User: The target is small ubiquitin-related modifier.

Target sequence: MGDEKKSNETEHINLKVLGQDNAVVQFKIKKHTPLRKLMGAYCERAGLSMQVVRFRFDGTPINETDTPTSLGMEEGDTIEVYQQQTGGYC

Starting minibinder: EDEFDEIAIKFLKDKDYFADIEDDEDDILDGEDENGRYFILLEKNGKFYFFIYRYDPKTGKAELIYEKEQ

Folding the sequences together gives this model.
């Protein structure tokens, strides 16, 4: 009984992105959209660099090519953001 | 149900940024922050466009707050 799943390639889900400051940003994306777009949008909004942040879902690092479908994400799932200290000197 | 996506597409067309934007043709990512501001990431013609806007459901109008092209 998953016939609607065949036509759900464009189905959207709402995801929450939780920053270390407990700020939550909600994204609505298609289930086949690469999460690199979500990560880039978050970084642009937050003024962060992709080089200094890491995104995790359910404790697992998110790759740029992952999609909500590939990770089995569901409506209202949360992505966690961590700033990685990489020793950026000026 | 999909009113959020409809609003985003209408905003882009209403501002005459891209008259031929389609939700299933263009890479559009949209979202809402905890303060009720909306944002759109659009990838078109190899460029990324980022907009932040405020949508007033009482009037049905969107006000552009921020835009940046990368």

All structures and binding outcomes here are computed, not measured. Does F4→I in the binder improve binding?

Advisor: No, it is predicted to be roughly neutral. F4, in the first helix, rests against target K28, while isoleucine finds no steady partner, so that contact seems dispensable. The starting sequence remains the working design.

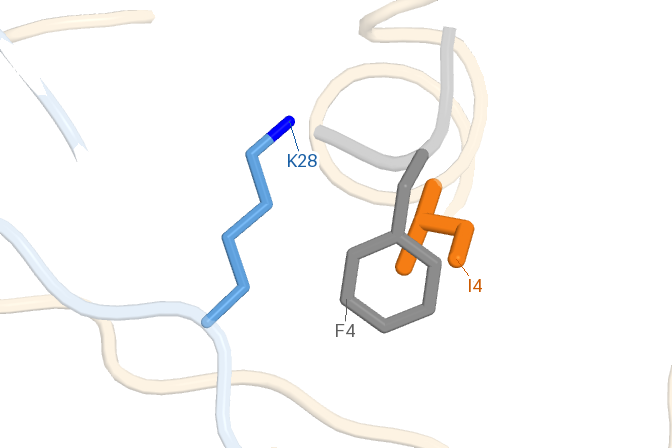
F4→I beside target K28, with the old side chain gray, the new one orange and target residues blue. Only one of the repeated predictions is pictured each time, with dashes for its possible hydrogen bonds; the text goes by what most predictions agree on, which may be fewer bonds.

User: Where does F4→M/L29→V land relative to the working design?

Advisor: Above it in the predictions, so both substitutions are kept. M4 retains the contact with target K28. On the first strand, the smaller V29 still meets target F27, I29 and K37 but no longer reaches L38, while binder F39 gains contact with target R45. Either substitution could account for the gain.

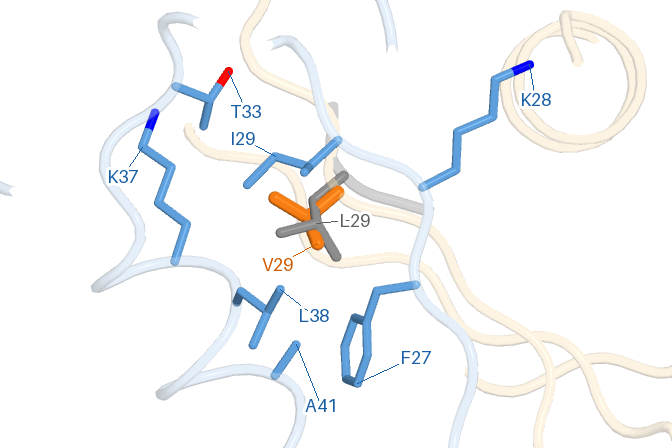
L29→V among target F27, I29, K37 and L38.

User: Does D2→L make this a weaker binder?

Advisor: Not weaker, just equivalent in the model, and D2 stays. Leucine at this loop position gives up a salt bridge to target K28, and binder D5 loses its hydrogen bond to target H12. Neither link appears essential.

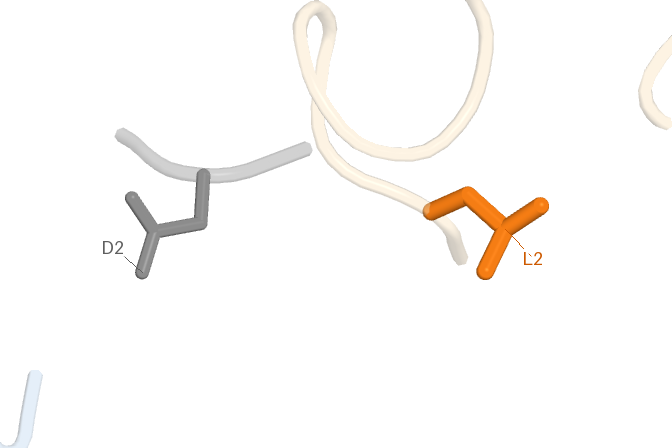
D2→L, with the old binder laid onto the new pose and no target residue close enough to draw.

User: Does D5→L/D30→A leave the target bound more firmly?

Advisor: Yes, more firmly by prediction, and this becomes the working design. Helix residue L5 lies against target H12 without aspartate's hydrogen bond. A30 preserves the strand pairing with target K28, which runs through the backbone. Removing two carboxylates may make this region easier to bury, though their effects are not separated.

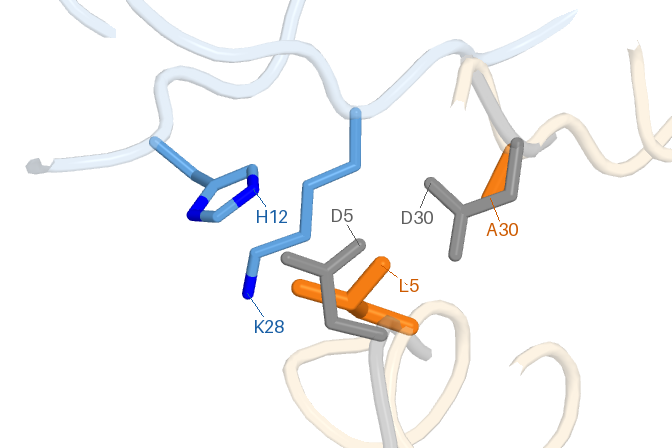
D5→L/D30→A with target H12 and K28.

User: Would F39→Q/F50→W help or hurt the interaction?

Advisor: It is expected to hurt, so both phenylalanines stay. On the second strand, F39 spans target V25, F27, A41 and R45, whereas glutamine reaches only F27 and R45. On the third strand, W50 keeps target E44 but loses A41 and R45. Binder E34 also loses its hold on target A23 and V24. Poorer coverage of the groove between the target's strand and helix is a plausible cause.

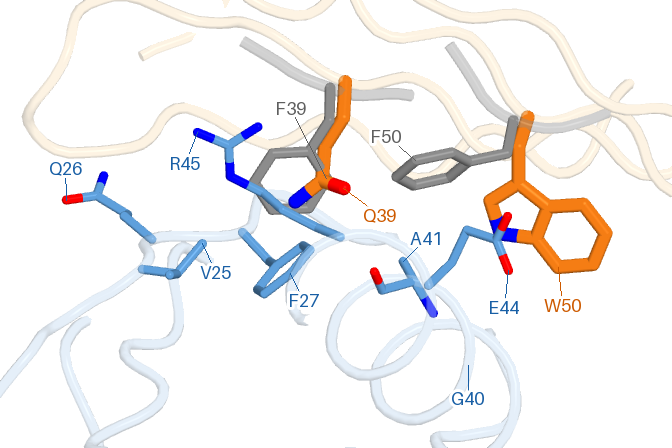
F39→Q/F50→W facing target V25, F27, A41, E44 and R45.

User: Does L41→N improve binding?

Advisor: No, predicted binding is about the same, and L41 stays. This second-strand leucine touches target K37 and A41; asparagine keeps only A41, while binder D23 gains a backbone hydrogen bond to target K30. The position apparently tolerates a small polar side chain.

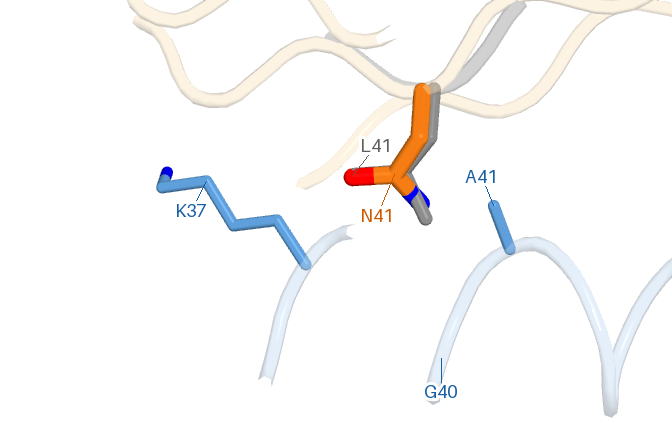
L41→N near target K37, G40 and A41.

User: Where does the L5→V/L41→Y variant land?

Advisor: On par with the working design in the predictions, so neither substitution is kept. V5 touches target K28 as well as H12, and Y41 extends along the target helix to G40 and E44. Meanwhile, binder E34 and F50 lose their packing against target V24 and A41, respectively, which may offset the additions.

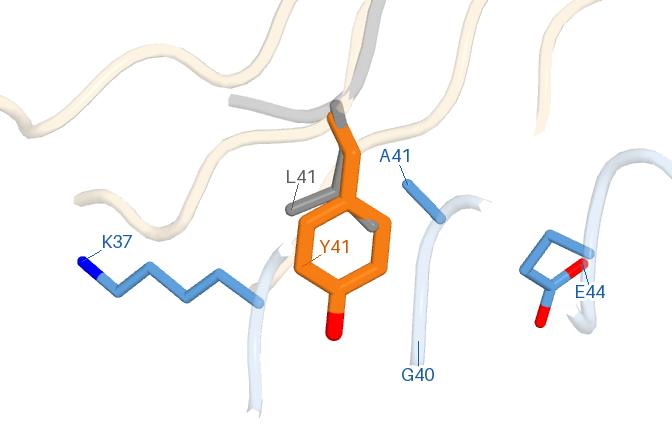
L41→Y alongside target K37, G40, A41 and E44.

User: Is the binder weaker with E32→L?

Advisor: Not weaker; predicted to be stronger, in fact, and L32 is carried forward. This first-strand position keeps its backbone hydrogen bond with target Q26 and now also nestles against that residue, as does binder M4. The added nonpolar contact seems to outweigh a lost hydrogen bond from binder E34 to the backbone of target V24.

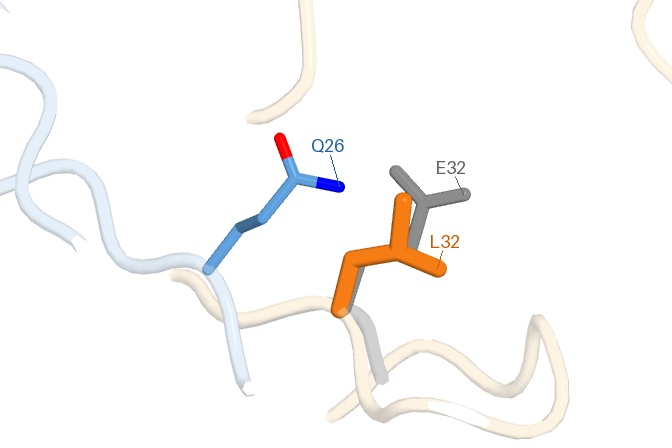
E32→L next to target Q26.

User: Is the target held more firmly with L5→D/F39→Q?

Advisor: No, far less firmly in the model, and the variant is dropped. D5 forms a salt bridge with target K28 but leaves H12. Q39 retains target R45 and loses V25, F27 and A41. Both variants containing Q39 fare worse, suggesting that this hydrophobic patch suits an aromatic ring, although neither tests the substitution alone.

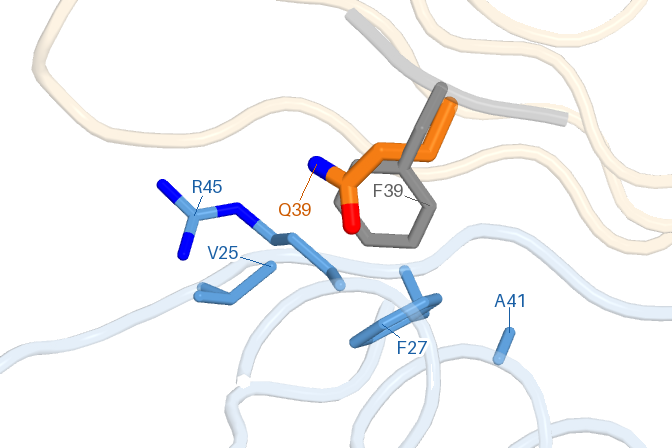
F39→Q opposite target V25, F27, A41 and R45.

User: Would E1→S/R37→Y help or hurt?

Advisor: Help, according to the predictions, and both join the working design. R37, on the second strand, puts a positive charge near target R45; tyrosine lies against that arginine instead, although binder D33 stops packing there. S1 only grazes target N14, Q26 and K28, where E1 has no stable contact. Relief of repulsion is a reasonable explanation, but S1 may contribute.

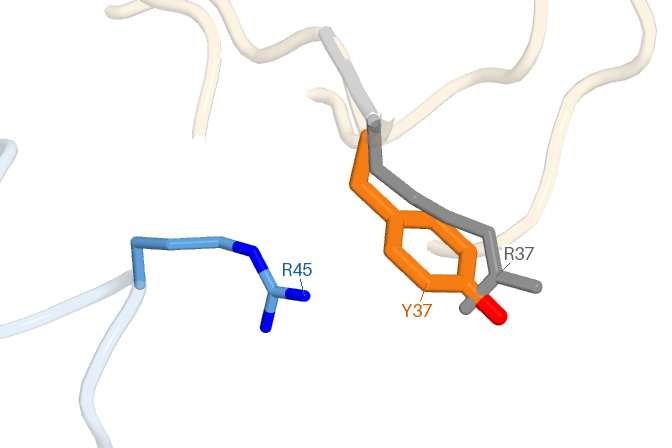
R37→Y beside target R45.

User: Does D23→Y/D33→Y improve binding?

Advisor: No, it makes predicted binding far worse, so both aspartates stay. Loop residue 23 loses its backbone hydrogen bond to target K30, and nearby binder D27 loses contacts with target T33 and K37. On the first strand, Y33 touches target V25 and R45 but sacrifices the salt bridge to R45. The new packing apparently cannot replace these polar links.

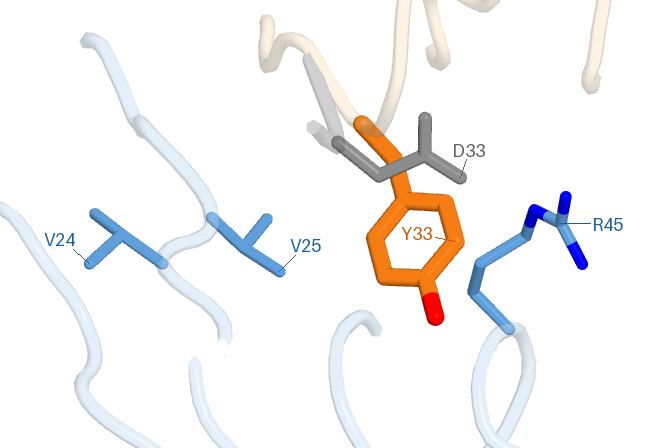
D33→Y with target V24, V25 and R45.

User: Where does A30→M/F50→N fall against the working design?

Advisor: Below it by prediction, so it is set aside. M30 adds packing against target K28, but binder L5 loses that residue and binder M4 leaves target Q26 and F27. N50 keeps target E44 and loses R45. Methionine may crowd the binder's helix, asparagine may cover too little of the target's, or both.

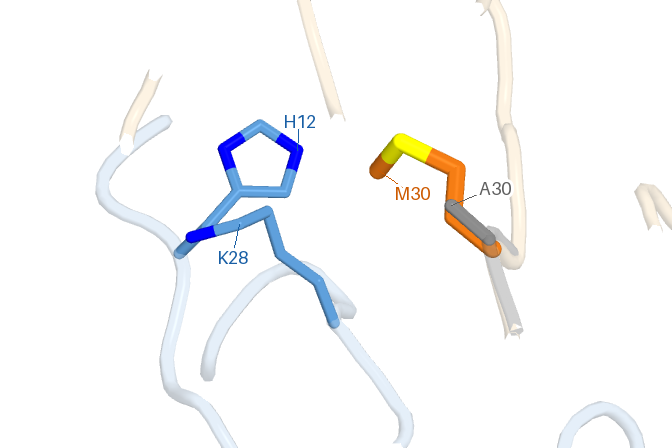
A30→M near target H12 and K28.

User: Does E3→D/D14→E/K15→I/E43→P weaken binding?

Advisor: No, modelled binding is stronger, and all four are kept. Loop residue D3 gains packing and a salt bridge with target K28, which E3 lacks. On the second strand, P43 trades a salt bridge with target K37 for packing against it. Helix positions 14 and 15 have no lasting target contact before or after. The new charge pair may help, but no substitution can be credited alone.

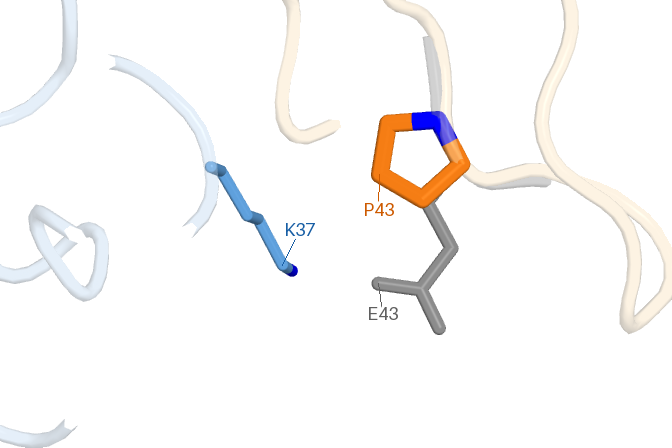
E43→P beside target K37.

User: Does G31→W/P43→R hold the target more firmly?

Advisor: No, far less firmly by prediction, and the working design stands. G31 sits lightly against target Q26 and F27, and P43 against K37. The variant has no reliable modelled arrangement, so its contacts cannot explain the result. Tryptophan may simply be too large for that spot on the pairing strand.

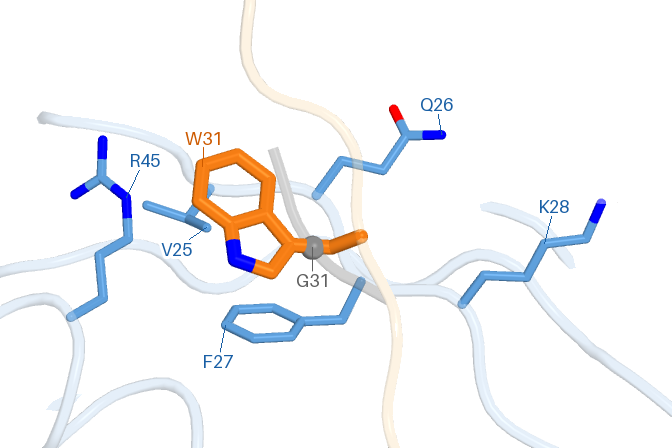
G31→W with target V25, Q26, F27, K28 and R45.

User: Would M4→D/I28→Y help or hurt?

Advisor: It is predicted to hurt greatly, so neither is adopted. D4 loses methionine's contacts with target Q26 and F27. Loop residue I28 only brushes target K28 and I29, while Y28 hydrogen-bonds to H12. Binder L5 loses target H12, and binder D3 loses its salt bridge to target K28, suggesting that the binder's N-terminal region is dislodged.

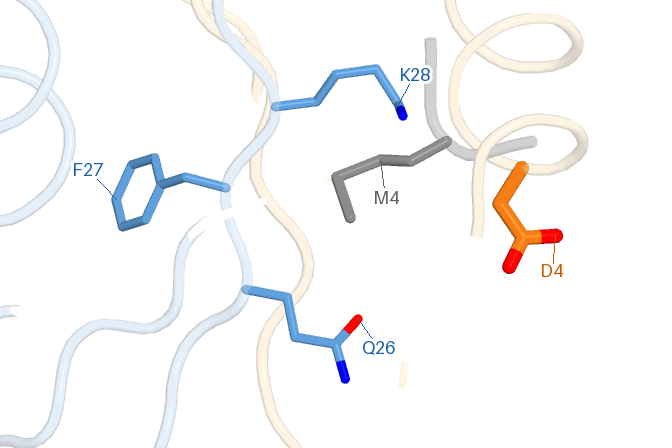
M4→D near target Q26, F27 and K28.

User: Does L41→K/F50→E improve binding?

Advisor: No, computed binding is far worse, and the variant is discarded. K41 gains a salt bridge to target E44 but loses K37. E50 replaces phenylalanine's packing against target E44 and R45 with a negative charge near E44. Binder D23 and D27 also lose their links to target K30 and T33. Repulsion and lost packing plausibly outweigh the new bridge.

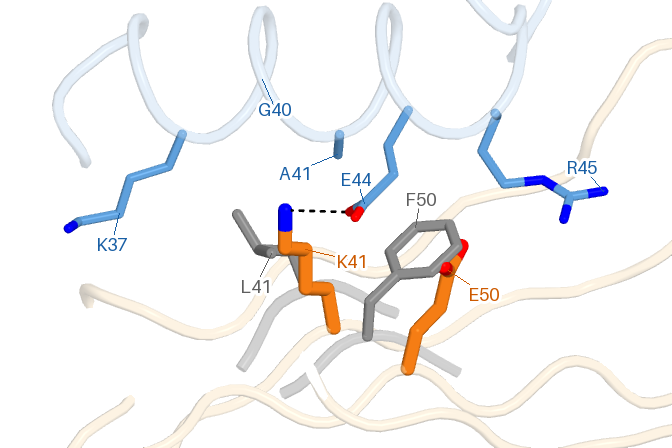
L41→K/F50→E facing target K37, A41, E44 and R45.

User: Which design is best overall, and what does this target want from a binder?

Advisor: The working design that emerges from E3→D/D14→E/K15→I/E43→P is best, with a confidently modelled interface and far better predicted binding than the start.

Its sequence is: SDDMLEIAIKFLKEIDYFADIEDDEDDIVAGLDENGYYFILLPKNGKFYFFIYRYDPKTGKAELIYEKEQ

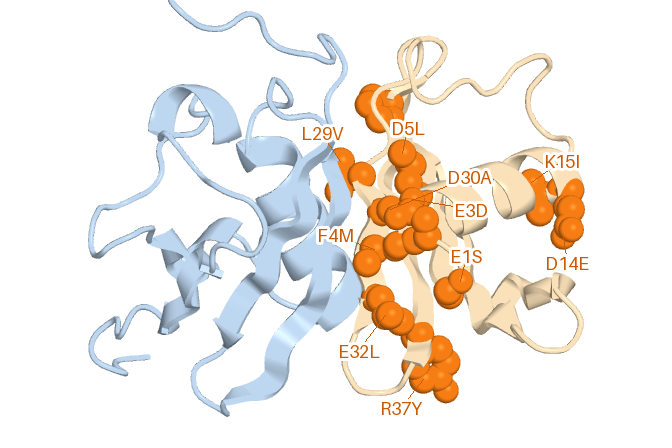
The final complex, with the target pale blue, the binder pale orange and side chains that differ from the start as orange spheres.

The predictions favor a binder strand whose backbone pairs with target K28 and Q26 through positions 30 and 32, with alanine at 30, glycine at 31 and leucine at 32. Hydrophobic V29 and aromatic F39 cover the patch around target F27, while F50 lies across target E44 and R45. Nonpolar residues at binder positions 4 and 5 suit the surface around target H12 and Q26 to K28.

Around this core, the favored design pairs acidic D3, D27 and D33 with target K28, K37 and R45, retains D23's backbone link to target K30, and has tyrosine rather than arginine at 37. Binder positions 2 and 41 tolerate some change.

The predictions argue against glutamine at 39, replacing F50, aspartate at 4, bulk at 30 or 31, and tyrosine at 23 or 33, though each warning comes from substitutions made in pairs.